The target is a thioredoxin domain-containing protein from the PVC group.

Target sequence: MSVQKIEFTDANFDAETREGLSVVCFEDPLDRECRKEAAFVEKAANTIAERIKLGNCDIENCPTLAERFRVTSIPTILIIRDGKEVERLTGFRHEKALVKHLKKHVGDDLQDL

Starting nanobody, numbered sequentially along the chain: QVQLVESGGGLVQAGGSLRLACIASGRTDSIYAMAWFRQAPGKEREFVAAIRLINDKTYYGESVKGRFTISRDNAKNTVYLQMNRLKPEDTAVYFCAANLNRKLVLRFTEAYAFWGQGTQVTVSS

Computed backbone of the complex, before any changes:
Amino acid sequence: MSVQKIEFTDANFDAETREGLSVVCFEDPLDRECRKEAAFVEKAANTIAERIKLGNCDIENCPTLAERFRVTSIPTILIIRDGKEVERLTGFRHEKALVKHLKKHVGDDLQDL
Amino acid sequence: QVQLVESGGGLVQAGGSLRLACIASGRTDSIYAMAWFRQAPGKEREFVAAIRLINDKTYYGESVKGRFTISRDNAKNTVYLQMNRLKPEDTAVYFCAANLNRKLVLRFTEAYAFWGQGTQVTVSS
Repeated sequence: MSVQKIEFTDANFDAETREGLSVVCFEDPLDRECRKEAAFVEKAANTIAERIKLGNCDIENCPTLAERFRVTSIPTILIIRDGKEVERLTGFRHEKALVKHLKKHVGDDLQDL
Repeated sequence: QVQLVESGGGLVQAGGSLRLACIASGRTDSIYAMAWFRQAPGKEREFVAAIRLINDKTYYGESVKGRFTISRDNAKNTVYLQMNRLKPEDTAVYFCAANLNRKLVLRFTEAYAFWGQGTQVTVSS
């Protein structure tokens, strides 16, 4: 399993998330819980059969994306399939819970891997 | 609880400057950030600027970036908004707000538990 790490910006977001499975993490790097959540998200994404684009959006540097998605709290994780938000996770979650949420959105041909 | 009192509003000609102040009292040790919002008649409250008190990091709404400066005086529990190159579209009631939950995103009104009564700024052409 591999994760394609990316820095999401207002400029690249649409092009980068248009196809496939993307995990977008809105965070504040100064917040300890956000740093811990980021580590759990990366671990969870590495256990998933489908290749995932995983990226962080520092809430301070992504104001347009924060407004567009109305991300009012951190940490917040958006799961995006082929350009559409399919799930939103607000608040801190451990790796096991994140795996469960990510597995729901893996492509049908990869569910058995 | 926290009380916020704004001052410094008034009438000013376009191109002029004005400095707003917001004095916080009460349980001010619980405040993580202070912000200014504004509301013109018939419009929703618009984010203007915020300052995080632990590190003085500042945030600005796009319409005021480069013209307005938020700052603070920690010894006086006071936050300032220096407004330069004012335009008629800056006319609004300006509100001070206090954030007590660092998990909330400062650009949104939901981040703020306490609000001042507002001070009117009128910019004539």

Every structure and outcome here comes from computational prediction, and none is a laboratory measurement.

## Variant 1

Mutating K to N at position 103, in the binder's CDR3, weakens predicted binding. The backbone hydrogen bond to target I74 survives, but the salt bridges to target D31 and E33 are lost, and asparagine appears to offer nothing in return. The starting design remains the template on which mutations are made.

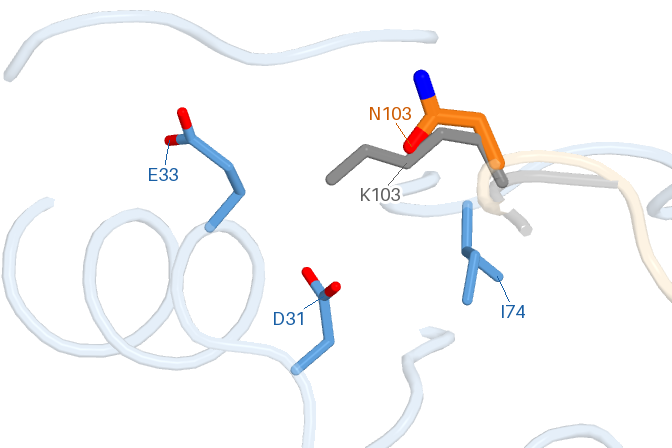
K to N at position 103 beside D31, E33 and I74, with the old side chain gray, the new one orange and target residues blue. These views use one predicted model apiece and draw its polar contacts as dashes; the discussion ignores those that don't recur across predictions.

## Variant 2

With F to V at position 108, also in CDR3, the design ranks far worse. F108 rests against target A66 and E67 in a helix, and R70, V71 and T72 in the following loop. Valine makes no lasting contact, probably because it is too short.

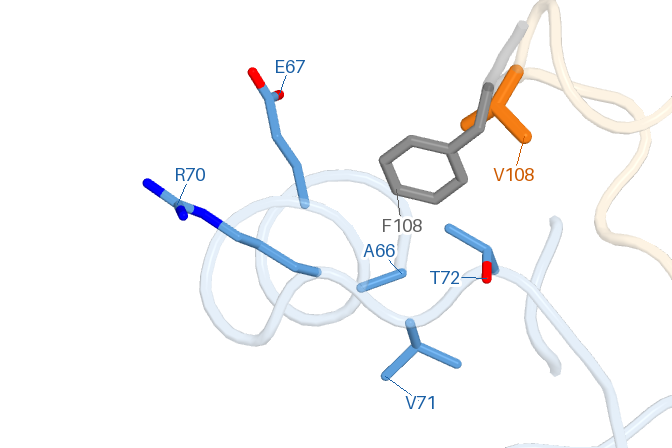
F to V at position 108, with target A66, E67 and R70 to T72.

## Variant 3

Y to I at position 59, in CDR2, is predicted to be harmless. Isoleucine still lies against target E60 but cannot make tyrosine's hydrogen bond to it, suggesting that this bond matters little. With no gain, the template keeps Y59.

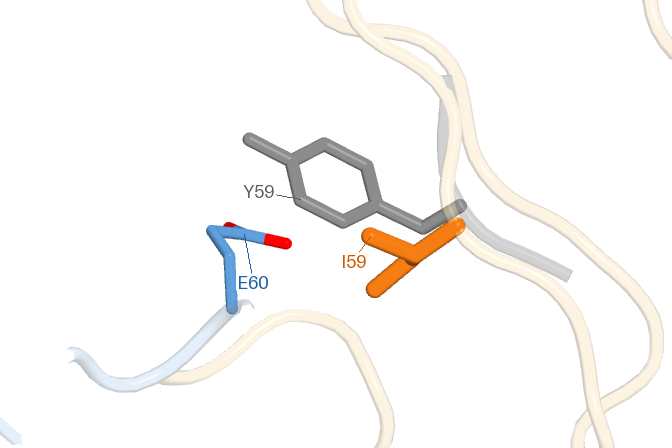
Y to I at position 59, with target E60.

## Variant 4

Predicted binding is far weaker with Y in place of F at position 108. The complex cannot be modelled reliably, so the new contacts are unknown. Tyrosine adds only a hydroxyl, which the target's A66 to T72 patch may be unable to accommodate.

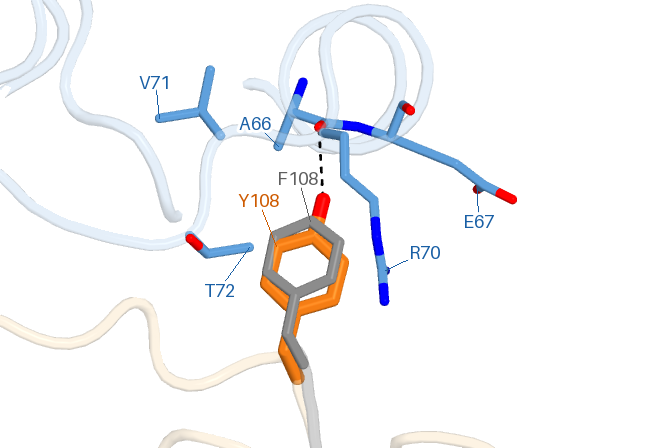
F to Y at position 108, with target A66, E67 and R70 to T72.

## Variant 5

R to E at position 107, in CDR3, is predicted to be harmful. Arginine leans on target P63, whereas glutamate loses that contact and brings a negative charge near target E67. Repulsion between the two acids is a likely contributor.

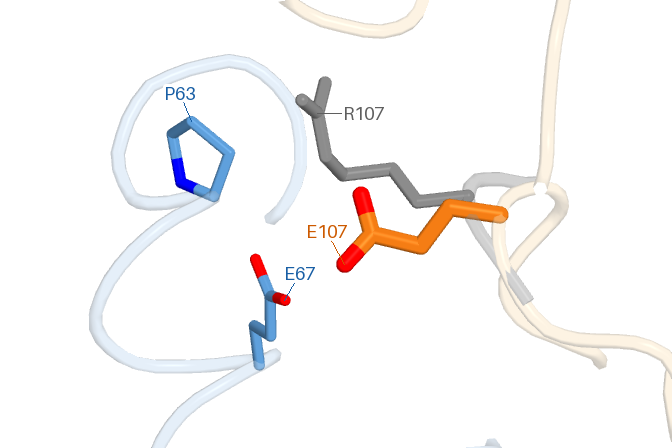
R to E at position 107, with target P63 and E67.

## Variant 6

The variant with F to N at position 108 ranks far worse. No dependable binding arrangement emerges. A small polar amide is presumably a poor substitute for a broad, nonpolar ring.

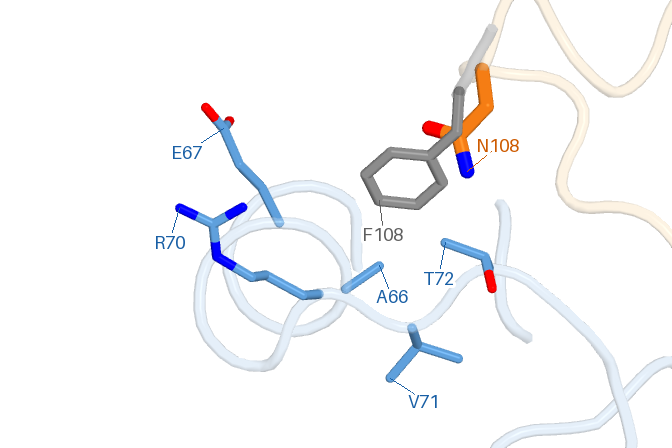
F to N at position 108, with target A66, E67 and R70 to T72.

## Variant 7

Changing L to D at position 104, in CDR3, gives weaker predicted binding. Leucine sits against target S73, while aspartate only grazes T72 and S73. Lost packing may explain this, as may adding an acid near an already acidic surface.

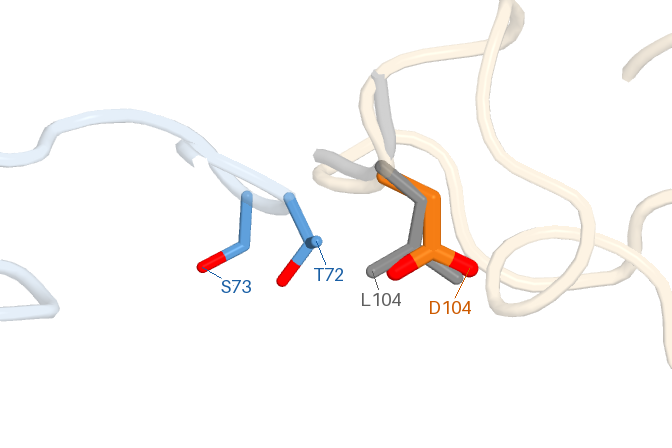
L to D at position 104, with target T72 and S73.

## Variant 8

This variant combines three CDR2 mutations: R to K at position 52, L to F at position 53 and Y to S at position 59. Predicted binding is stronger, and it becomes the template.

K52 keeps the salt bridge to target D28 and adds one to E60. S59 gives up tyrosine's contacts with E60, while binder K57 now packs against that residue. Position 53 has no stable target contact before or after. The rearrangement around E60 may help, but no single mutation can be credited.

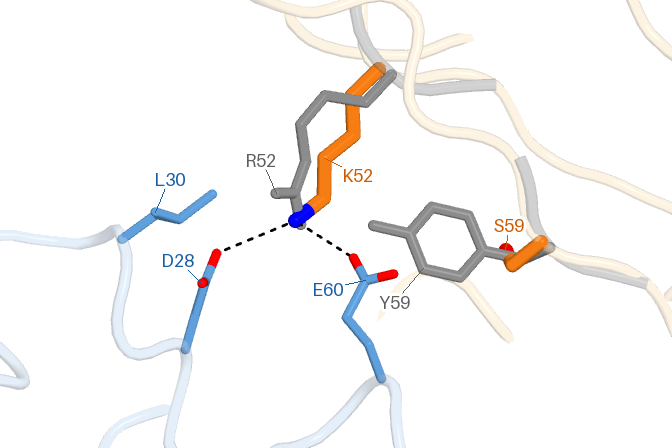
R to K at position 52 and Y to S at position 59, with target D28, L30 and E60.

## Variant 9

Together, K to R at position 52, R to A at position 102 and V to R at position 105 rank far worse. The modelled complex is too uncertain to interpret. In the template, K52 pairs with target D28 and E60, and R102 only brushes I74. V105 nestles against target I59, T72 and S73, with a backbone hydrogen bond to T72. Forcing a long, charged arginine there is a plausible cause, though it is not tested alone.

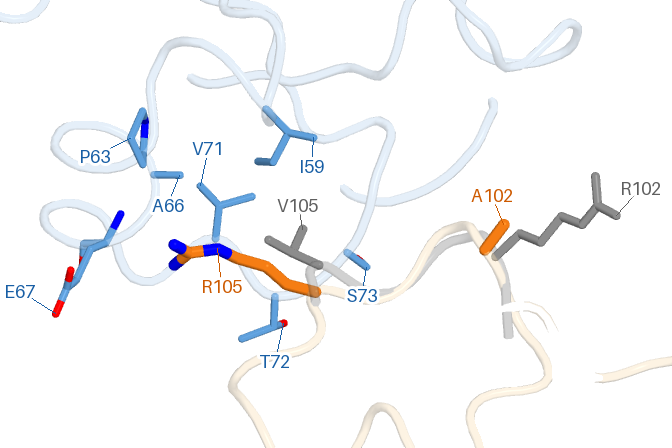
V to R at position 105 and R to A at position 102, with target I59, P63, A66, E67 and V71 to S73.

## Variant 10

R to S at position 107 ranks worse. In this template, R107 lies along target P63 and E67 and forms a salt bridge with E67. Serine holds neither, and a salt bridge gained between binder R102 and target D31 does not compensate. Since a neutral residue also costs something, arginine's own contacts seem to matter.

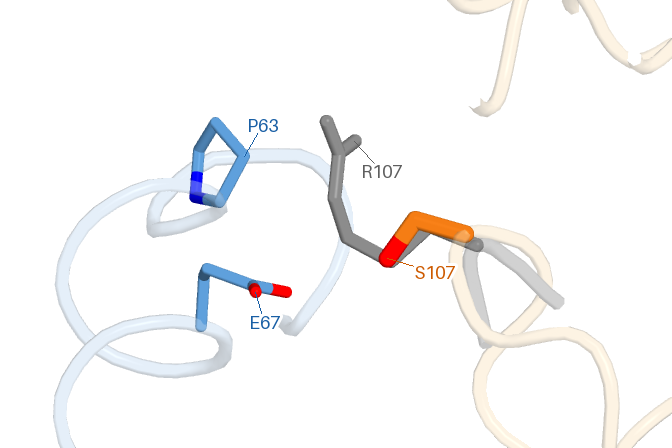
R to S at position 107, with target P63 and E67.

## Variant 11

K to L at position 103 is predicted to be helpful, and the template adopts it. Leucine gives up lysine's contacts with target D31 and E33, keeps the backbone hydrogen bond to I74, and packs against I74 and F92. Binder R102 now pairs with D31. Asparagine lost the same salt bridges without gaining any packing, so the hydrophobic contact probably makes the difference.

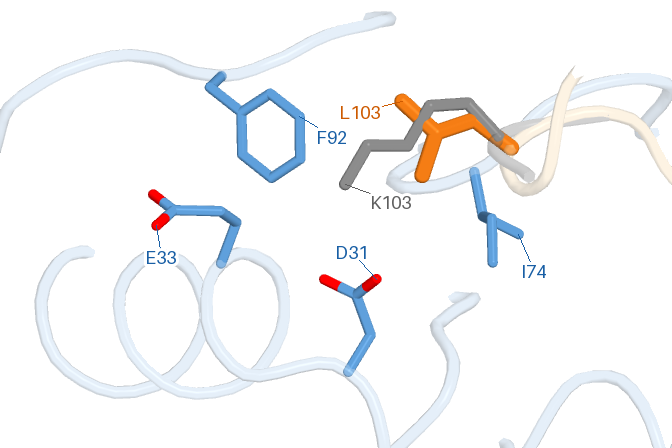
K to L at position 103, with target D31, E33, I74 and F92.

## Variant 12

F to H at position 108 makes predicted binding far weaker. Histidine hydrogen-bonds to the backbone of target V71 but packs only against T72. Binder L104 also loses target S73, and binder R107 loses E67. A smaller, polar ring seems unable to hold this part of CDR3 in place.

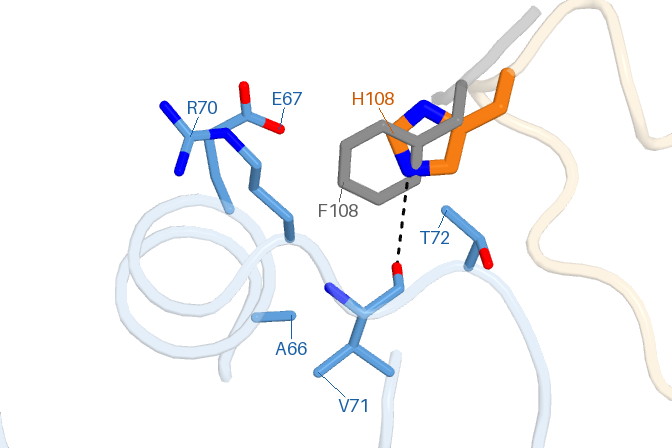
F to H at position 108, with target A66, E67 and R70 to T72.

## Variant 13

With L to I at position 103, the design ranks worse. Isoleucine keeps both the backbone bond and the packing with target I74 but misses F92, and binder L104 slips away from target S73. These side chains are equal in size, so branching next to the backbone probably spoils the fit.

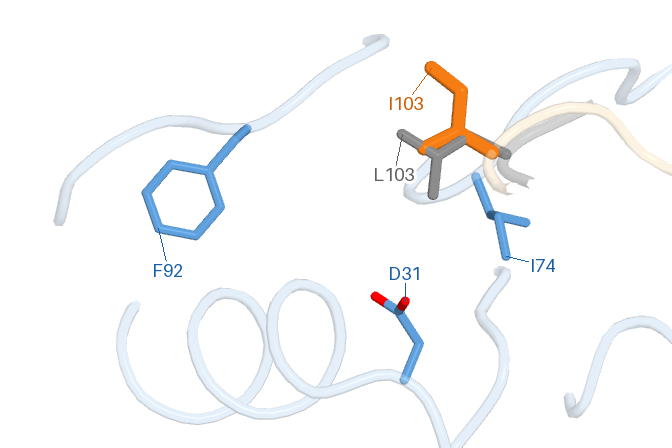
L to I at position 103, with target D31, I74 and F92.

## Variant 14

S to Y at position 59 strengthens predicted binding and is carried into the template. Tyrosine restores the packing against target E60 that serine lacked. Binder L106 also settles against E60 and hydrogen-bonds to it through its own backbone, while K52 loses its salt bridge to E60. In hindsight, the gain in variant 8 probably came from position 52 or 53 rather than from serine.

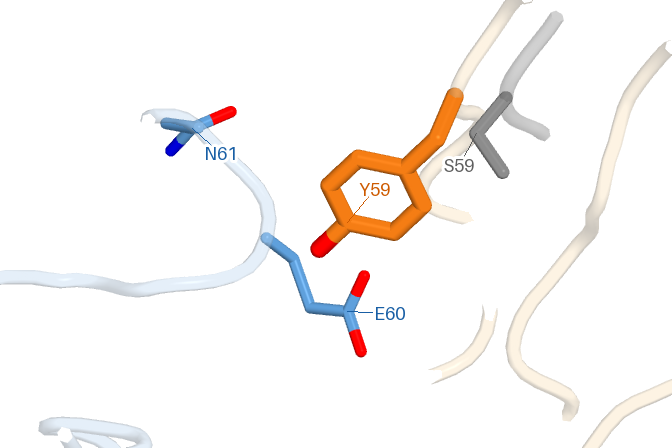
S to Y at position 59, with target E60 and N61.

## Variant 15

F to D at position 108 is predicted to be very harmful. Aspartate leaves the ring's patch, making only glancing contact with target T72. Binder R107 shifts from target E67 to E60, and binder E110 loses its salt bridge to target R70. The short, charged side chain appears to unsettle its neighbours too.

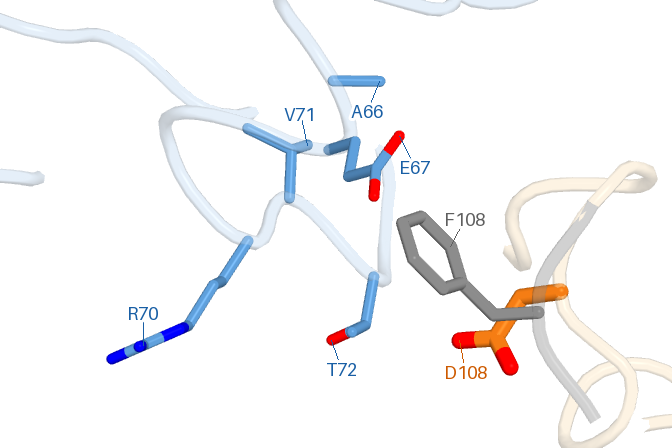
F to D at position 108, with target A66, E67 and R70 to T72.

## Variant 16

Tried on the current template, F to Y at position 108 ranks far worse. Tyrosine hydrogen-bonds to the backbone of target A66 but retains packing only with T72. Binder R107 loses target E67 and gains a backbone hydrogen bond to E60. As with histidine, a new polar bond does not seem to repay the lost ring contacts.

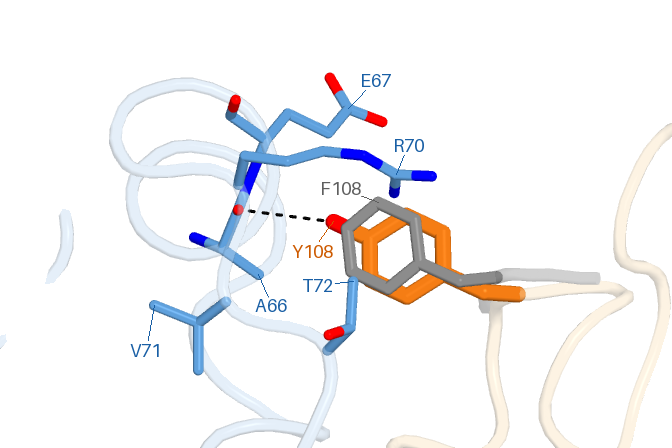
F to Y at position 108, with target A66, E67 and R70 to T72.

## Variant 17

Three CDR3 mutations, R to Y at position 102, F to S at position 108 and E to W at position 110, leave predicted binding far weaker. They remove the side chains that pair with target D31 and R70, along with the phenyl ring, and no trustworthy complex results. Losing F108 could be enough, but the effects cannot be separated.

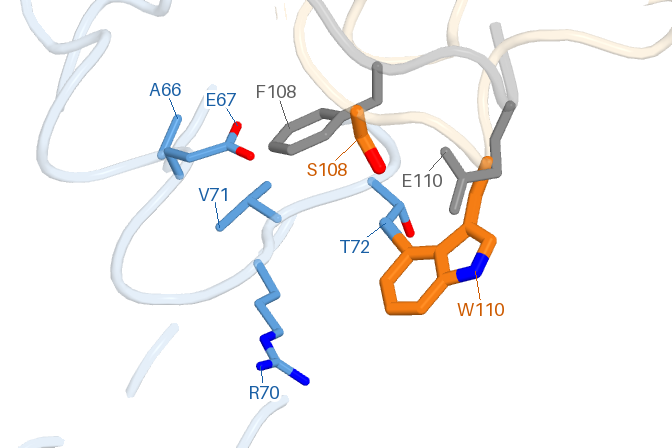
F to S at position 108 and E to W at position 110, with target A66, E67 and R70 to T72.

## What the target wants

The best design is variant 14, which differs from the start by R to K at position 52, L to F at position 53 and K to L at position 103. It ranks far better than the start, and its interface is predicted with confidence.

Final sequence: QVQLVESGGGLVQAGGSLRLACIASGRTDSIYAMAWFRQAPGKEREFVAAIKFINDKTYYGESVKGRFTISRDNAKNTVYLQMNRLKPEDTAVYFCAANLNRLLVLRFTEAYAFWGQGTQVTVSS

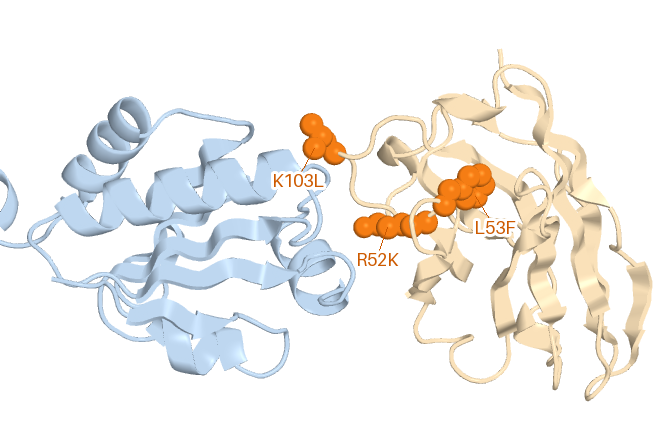
The final complex, with the target pale blue, the binder pale orange and side chains that differ from the start as orange spheres.

The predictions favor a CDR3 with closely fitted nonpolar side chains. Binder position 108 needs phenylalanine against target A66, E67 and R70 to T72, since every replacement tried ranks far worse. Position 103 prefers leucine, which reaches target I74 and F92. Binder L104 covers target S73, and V105 sits among I59 and V71 to S73. Backbone hydrogen bonds from positions 103 and 105 to target I74 and T72 secure the loop.

Around this core, the favored design pairs binder K52 with target D28, R102 with D31, R107 with E67 and E110 with R70, although only R107 is tested alone. Position 59 favors a bulky side chain against target E60, which binder L106 also contacts. The role of F53 remains unexplained.

The predictions argue against smaller or more polar residues at position 108, asparagine or isoleucine at 103, aspartate at 104, and glutamate or serine at 107. Arginine at 105 is suspect but unproven.